Substitutions in a nanobody against an ABM domain protein

A methionine on a helix stands out in the target site, a long, flexible, hydrophobic side chain with small alanines nearby and a strand alongside. The target is an ABM domain-containing protein from Ciceribacter, possibly represented here by a single domain, and the binder is a nanobody. No binder was made or assayed, so all structures and binding effects are predictions.

Target sequence: MEKAYELVVYDVADRESAIAARESIKAILSTFPGYLGWRTLAAADGSAKLADMVTWRSLDDAKSAAKKVESDPAFAPFMAHVAGINLMGHFSEV

Starting nanobody sequence: DVQLQASGGGSVQAGGSLRLSCVASQNLDFSYFLGWYRQVPGSQRERVALIYGGFTAYAGSVEGRFTISRDNAKNSIYLQMNNLKPEDSAVYYCRAFNINDYWGQGTQVTVSS

Folding the sequences together gives this model.
């Protein structure tokens, strides 16, 4: 199986609150099948924009994780910070 | 492309209720964040309600008074607004977004003292 690199760039309502909410879900996400890692980023210019790169063992694992996130109330506080999605995709290492 | 049509605004006395509706031109699956926003002239739009998957969230100023809901069979999103206050007067917009981003045209809500 080829690893999947999930990249998301998104606007948030409040930069610092969104970063804290993102930190609060790291332990839960790390228990999902196929999870390999998560690099958490924030816009270097200080704006209310965050980015994530989540690495999964496979694309199927990434897709399954997305469905679990949609239904798990533990992610609700983090999802409430999302104000817009600028980029969302899955990539392979070359 | 998705088109959103908002309706249900109007004038009401303080303490009254209104229900806003937003009809989408096609089905919006659960990948969309669905929201209601409001704007008074000279201010930025503020989000008052959000629904995503099985999750809802509200601005503190409307919590306990407003309820967002969806009806997938009718491709519709609703905002039930109870115990309305003059400060709730604004143009209300529905929004649906994921990587795509769609806005309704807005509907005016006016609450009199």
């Amino acid at each position: 199986m080829e690893k999947a690199y999930e990249l998301v760039v998104y606007d948030v309502a409040d930069r610092e609150s969104a970063i804290a909410a993102r930190e609060s879900i790291k332990a839960i996400l790390s228990t999902f099948p196929g999870y390999l890692g998560w690099r958490t980023l924030a816009a270097a210019d200080g704006s209310a924009k965050l980015a994530d790169m989540v690495t999964w063992r496979s694309l199927d694992d990434a897709k399954s994780a997305a469905k679990k996130v949609e239904s798990d109330p533990a992610f609700a506080p983090f999802m409430a910070h999302v104000a817009g999605i600028n980029l969302m995709g899955h990539f392979s290492e070359v | 492309d998705v088109q959103l049509q908002a309706s249900g605004g109007g004038s009401v006395q303080a303490g009254g209720s209104l229900r806003l509706s937003c009809v989408a031109s096609q089905n919006l699956d659960f990948s969309y964040f669905l929201g209601w926003y409001r704007q008074v002239p000279g201010s930025q739009r503020e989000r008052v309600a959000l629904i995503y998957g099985g999750f809802t969230a509200y601005a503190g100023s409307v919590e306990g008074r407003f309820t967002i809901s969806r009806d997938n069979a009718k491709n519709s999103i609703y905002l039930q607004m109870n115990n309305l206050k003059p400060e709730d007067s604004a143009v209300y917009y529905c929004r649906a977004f994921n990587i795509n981003d769609y806005w309704g045209q807005g509907t005016q809500v006016t609450v009199s003292s």

Numbering is sequential along each chain and follows no antibody scheme. In the starting model, binder F33 in CDR1 lay against target M79, V82 and I85. CDR2 faced the helical part of the site, CDR3 followed the strand, and framework R47 hydrogen-bonded to the backbone of target A80 and V82. This design was the first running best.

For binding to the target, G54A/A57R was predicted to be very harmful. In CDR2, G54 had grazed target E70 and A57 had grazed target A80. The variant could not be placed reliably. Lost glycine flexibility or the bulk of arginine could have been responsible.

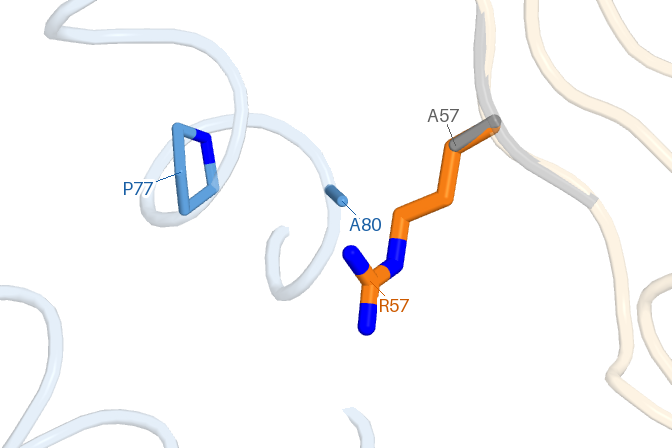
A57R on the earlier pose near target P77 and A80, with the old side chain gray, the new one orange and target residues blue. Here and below, any dashes link polar atoms that lie close in one sampled model; the description keeps to bonds found in a majority of the models.

The I99L variant was predicted to be a far worse binder than the running best. I99 in CDR3 had rested against target I85, N86 and L87, and with leucine the binding mode became uncertain. These side chains are equally large, so shape may have mattered: isoleucine branches at the beta carbon, which suits an extended backbone.

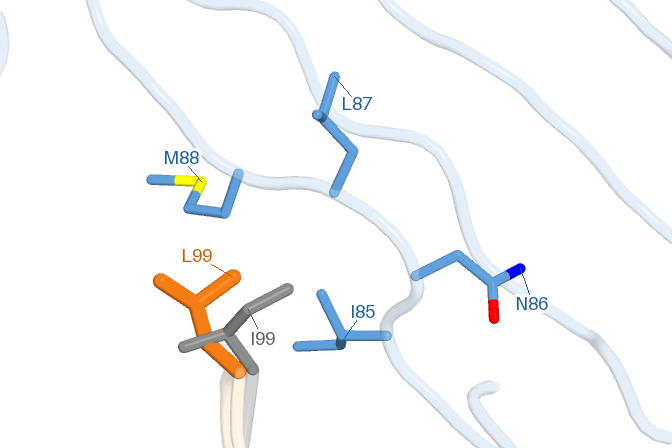
I99L on the earlier pose, beside target I85, N86, L87 and M88.

With the running best as the baseline, Y52E sharply lowered predicted affinity. The CDR2 tyrosine had leaned on target E70 and M79, and no dependable complex emerged without it. Glutamate probably offered the methionine too little nonpolar surface while bringing a like charge near E70.

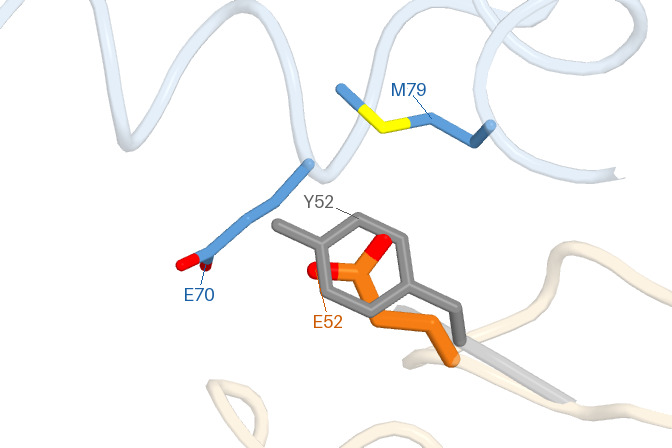
Y52E on the earlier pose, with target E70 and M79.

The computed effect of A57P on binding was a large reduction. A57 had made only glancing contact with target A80, yet the variant had no clear placement. Proline restricts the backbone and removes an amide hydrogen, so it may have distorted the end of CDR2.

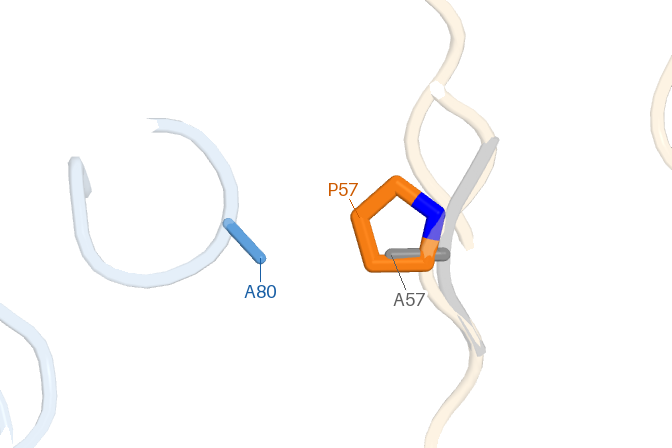
A57P on the earlier pose, next to target A80.

S31T/F97D gave a binder likely to be much looser than the running best. S31 in CDR1 had only brushed target E70, whereas F97 in CDR3 had covered target V82, A83 and G84. The new binding mode was unresolved. Aspartate seems poorly suited to that uncharged stretch, although its effect was not isolated.

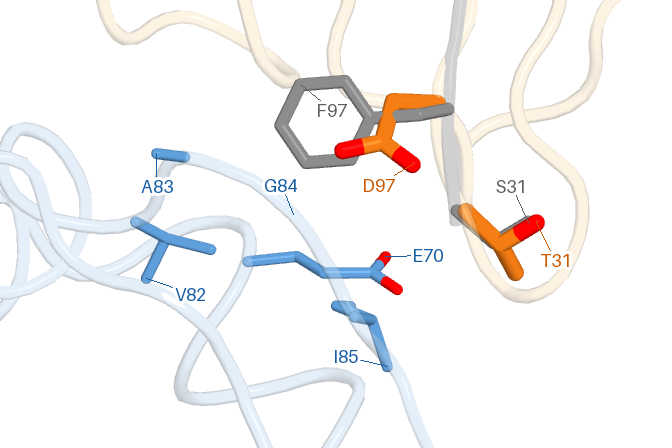
F97D and S31T on the earlier pose, with target E70, V82, A83, G84 and I85.

For F33L/A57P, the predicted binding outlook was strongly negative. F33 had bridged target M79, V82 and I85, A57 had sat at the edge of target A80, and the variant found no convincing position. Because A57P alone had already fared badly, this said little about leucine at 33.

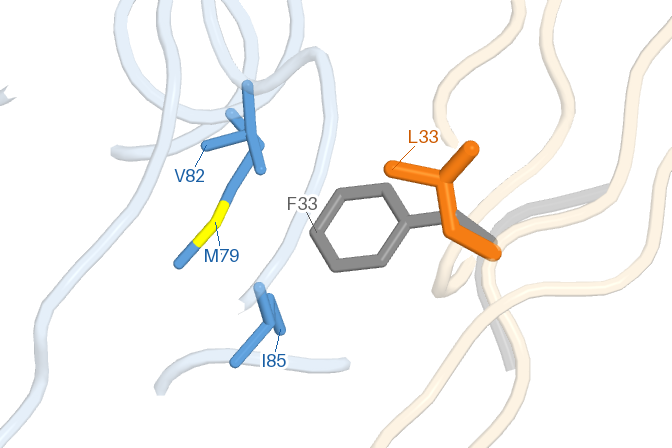
F33L on the earlier pose, facing target M79, V82 and I85.

G53S/R95G was predicted to be highly detrimental to binding. G53 in CDR2 had skimmed target E70, and R95 in CDR3 had hydrogen-bonded to the backbone of target A83. No trustworthy complex resulted. The pair restricted one backbone position and removed a hydrogen-bond donor at another, and either change might have mattered.

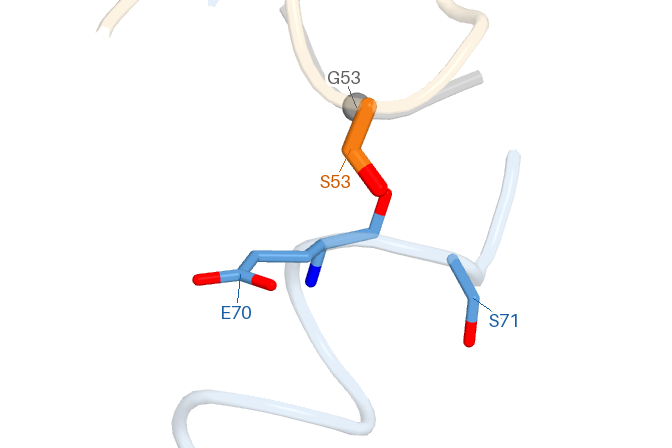
G53S on the earlier pose, near target E70 and S71.

The F33V/G54L variant was expected to bind far worse than the running best, and it adopted a different pose. V33 met target I85 and M88, giving up the phenylalanine's contacts with M79 and V82. Where G54 had hardly reached target E70, L54 formed a backbone-to-backbone hydrogen bond with it and lay against S71. These gains may not have made up for replacing the broad ring with a short side chain.

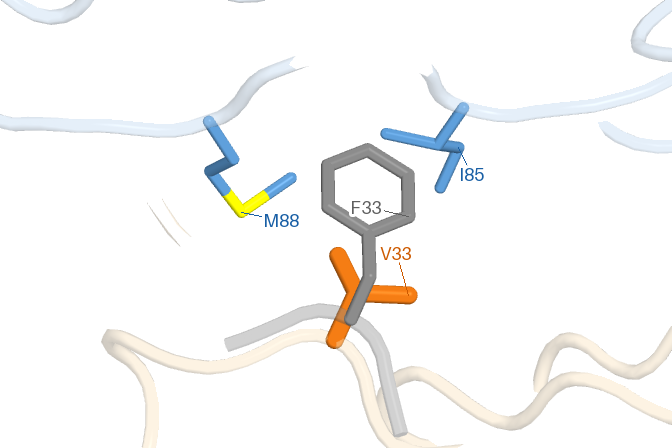
F33V beside target I85 and M88, with the old binder laid onto the new pose.

R95G alone greatly lowered modelled affinity relative to the running best. Glycine could not supply arginine's hydrogen bond to the target A83 backbone, and the binder's placement became unreliable. Losing that bond, or loosening the base of CDR3, could explain this. R95G may therefore have been enough to account for the G53S/R95G result.

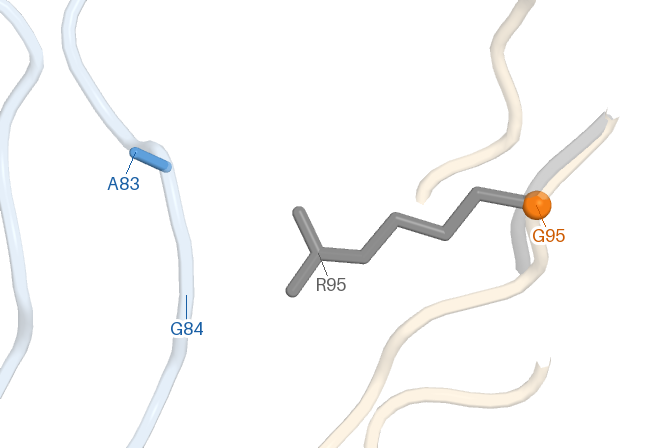
R95G on the earlier pose, with target A83 and G84.

The predicted effect of F97E/N98I was a steep reduction in binding. F97 had lain over target V82, A83 and G84, while neighboring N98 had just reached target I85. The variant had no well-defined pose. Both acidic replacements at 97 had now fared badly, suggesting a preference for nonpolar surface, though each came with another substitution.

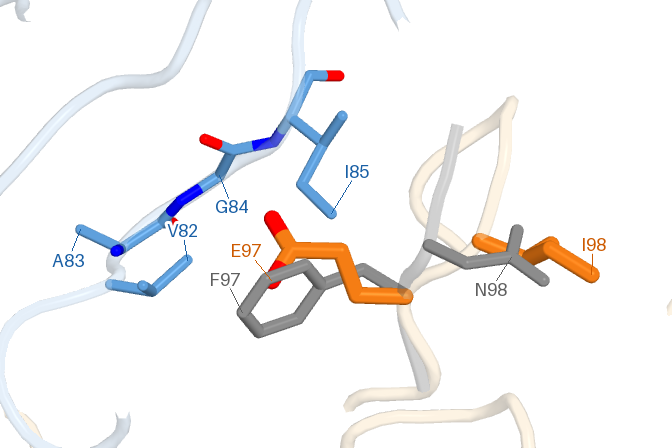
F97E and N98I on the earlier pose, along target V82, A83, G84 and I85.

Y52Q/F55K produced a binder likely to be far looser than the running best. Y52 had contacted target E70 and M79, and F55 had contacted target A76, M79 and A80. Without these CDR2 rings, the complex could not be modelled with confidence. Polar replacements probably covered the methionine poorly, but their separate effects were unknown.

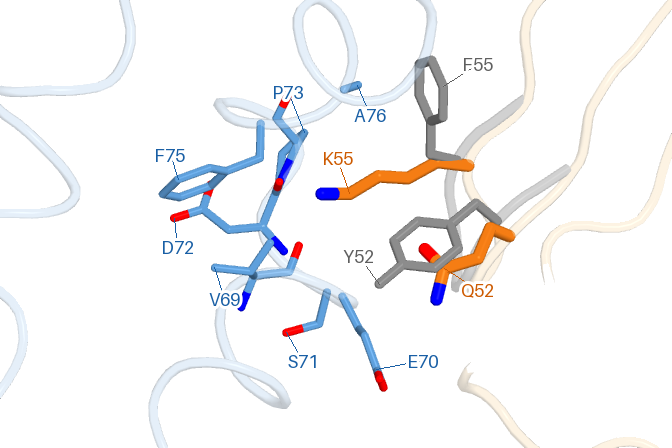
F55K and Y52Q on the earlier pose, with target V69 to P73, F75 and A76.

The computed binding outlook for G54S/F55L was positive. In place of glycine's slight touch, S54 made a backbone-to-backbone hydrogen bond with target E70 and a further bond to that residue's backbone. L55 left the phenylalanine's contacts with M79 and A80, kept A76, and reached E70, S71, D72 and F75. Binder L50 now met target M79, and binder A57 settled against target A80. A small polar residue beside a smaller hydrophobe may have let CDR2 sit closer, though neither could be credited alone. This variant became the running best.

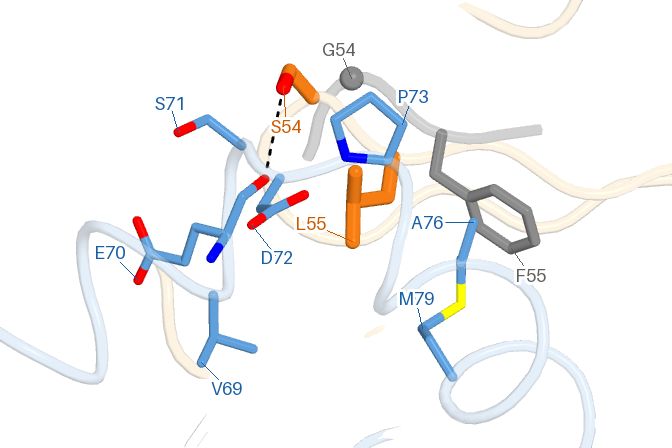
F55L and G54S with target V69 to P73, A76 and M79.

For binding to the target, N98S was predicted to be beneficial. Asparagine at this CDR3 position had grazed target I85, and serine grazed both I85 and M88. Such light contacts did not explain the gain. N98S was carried forward into the running best.

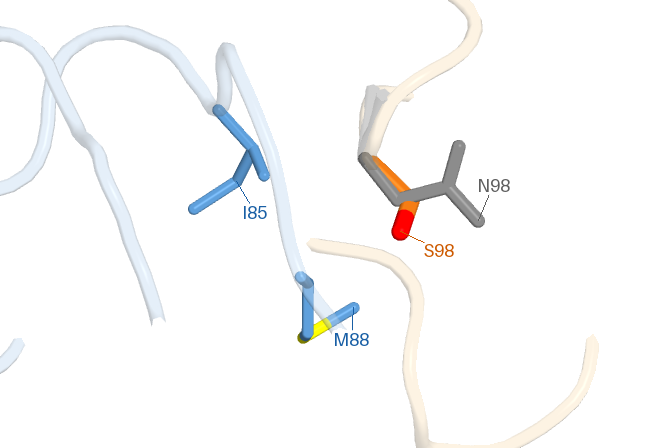
N98S near target I85 and M88.

The G53N variant was modelled as a much worse binder than the running best. Asparagine lay against target E70 and hydrogen-bonded to it, where glycine had scarcely made contact. However, binder S54 lost its backbone-to-backbone bond with E70. Glycine permits backbone angles that most residues resist, so replacing it may have strained the CDR2 turn despite the added contact.

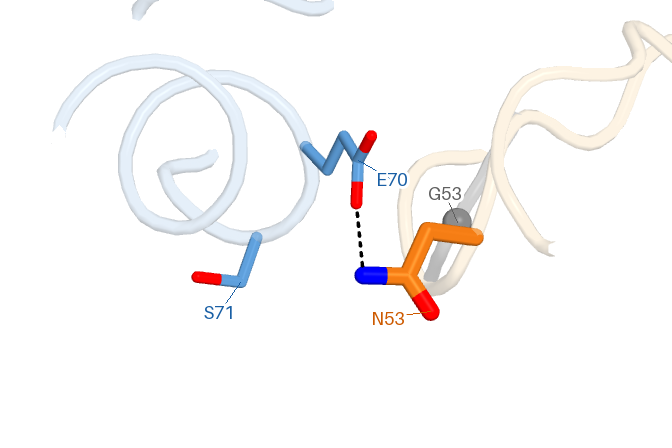
G53N beside target E70 and S71.

With the running best as the baseline, S54G/L55F markedly lowered predicted affinity. Restoring the starting residues shifted the pose, and neither kept a stable contact, so the bonds to target E70 and the leucine's helical contacts disappeared. Binder L50 also left target M79, and binder Y52 left E70. This supported the value of S54 and L55 as a pair without separating them.

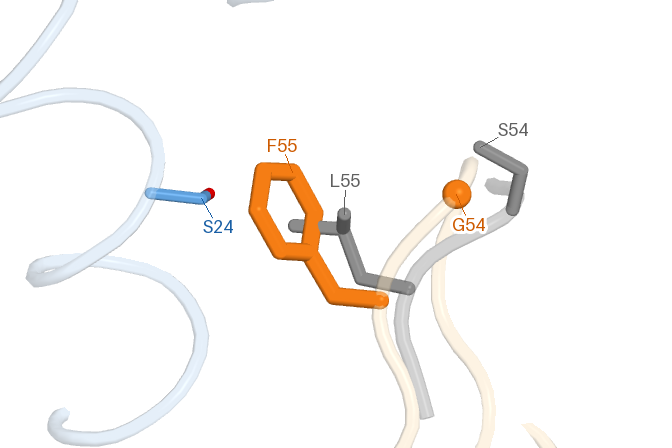
L55F and S54G with target S24, showing the old binder laid onto the new pose.

The effect of S31H/I99V on computed binding was an improvement. Neither serine nor histidine at 31 held a lasting target contact. In the running best, I99 had contacted target L87, and V99 reached both L87 and M88. Valine keeps the beta branch that leucine lacked and may have fitted the strand more snugly, but an indirect contribution from H31 could not be excluded. Both substitutions joined the running best.

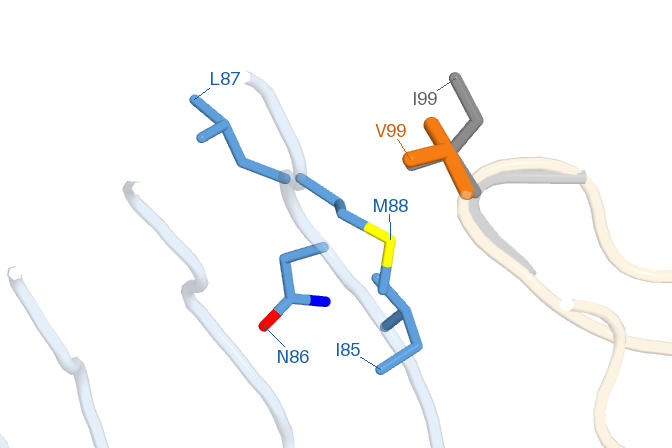
I99V along target I85, N86, L87 and M88.

G53N/S54R gave a binder likely to be much looser than the running best. N53 again replaced glycine's faint contact by resting on target E70 and hydrogen-bonding to it. R54 kept the backbone-to-backbone bond and touched target S71, but lacked serine's additional bond to the E70 backbone. Both N53 variants thus fared badly, with or without the backbone-to-backbone bond, which suggested that the loop preferred glycine at 53.

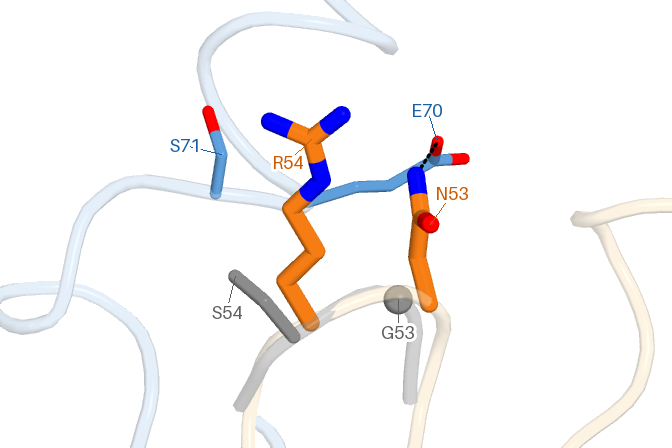
S54R and G53N beside target E70 and S71.

The best design overall carried S31H/G54S/F55L/N98S/I99V. It was predicted to bind far better than the start, with a confidently modelled interface in which binder F30 also lay against target E70.

Final nanobody sequence: DVQLQASGGGSVQAGGSLRLSCVASQNLDFHYFLGWYRQVPGSQRERVALIYGSLTAYAGSVEGRFTISRDNAKNSIYLQMNNLKPEDSAVYYCRAFSVNDYWGQGTQVTVSS

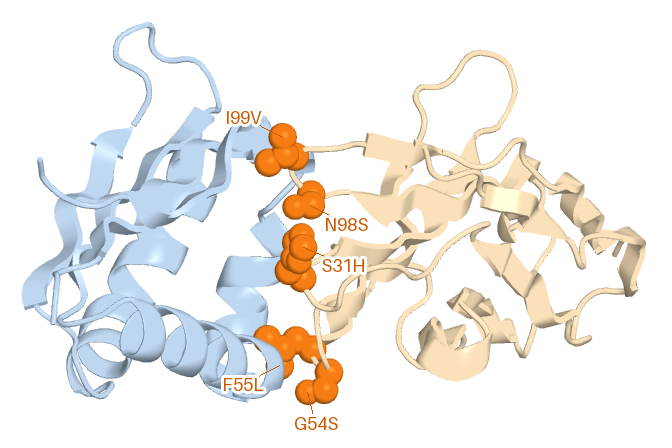
The final complex, with the target pale blue, the binder pale orange and side chains that differ from the start as orange spheres.

For this target, the predictions favor nonpolar cover over M79 and its neighbors, supplied by binder F33, L50 and Y52, with F97 over target V82 to I85. At the helical end, they favor a flexible G53 followed by a small polar S54 and an aliphatic L55, a pair that engaged the target E70 backbone and the surface through A76. Along the strand, they favor the long donor R95 reaching the target A83 backbone, a small serine at 98 and a compact, beta-branched residue at 99 against target L87 and M88. R47 also bonded to the target backbone, but was never varied.

The predictions argue against glutamate at 52, asparagine at 53, proline at 57, glycine at 95 and leucine at 99. Less certainly, because the substitutions came in pairs, they disfavor acidic residues at 97, lysine at 55, smaller side chains at 33 and bulky ones at 54 or 57.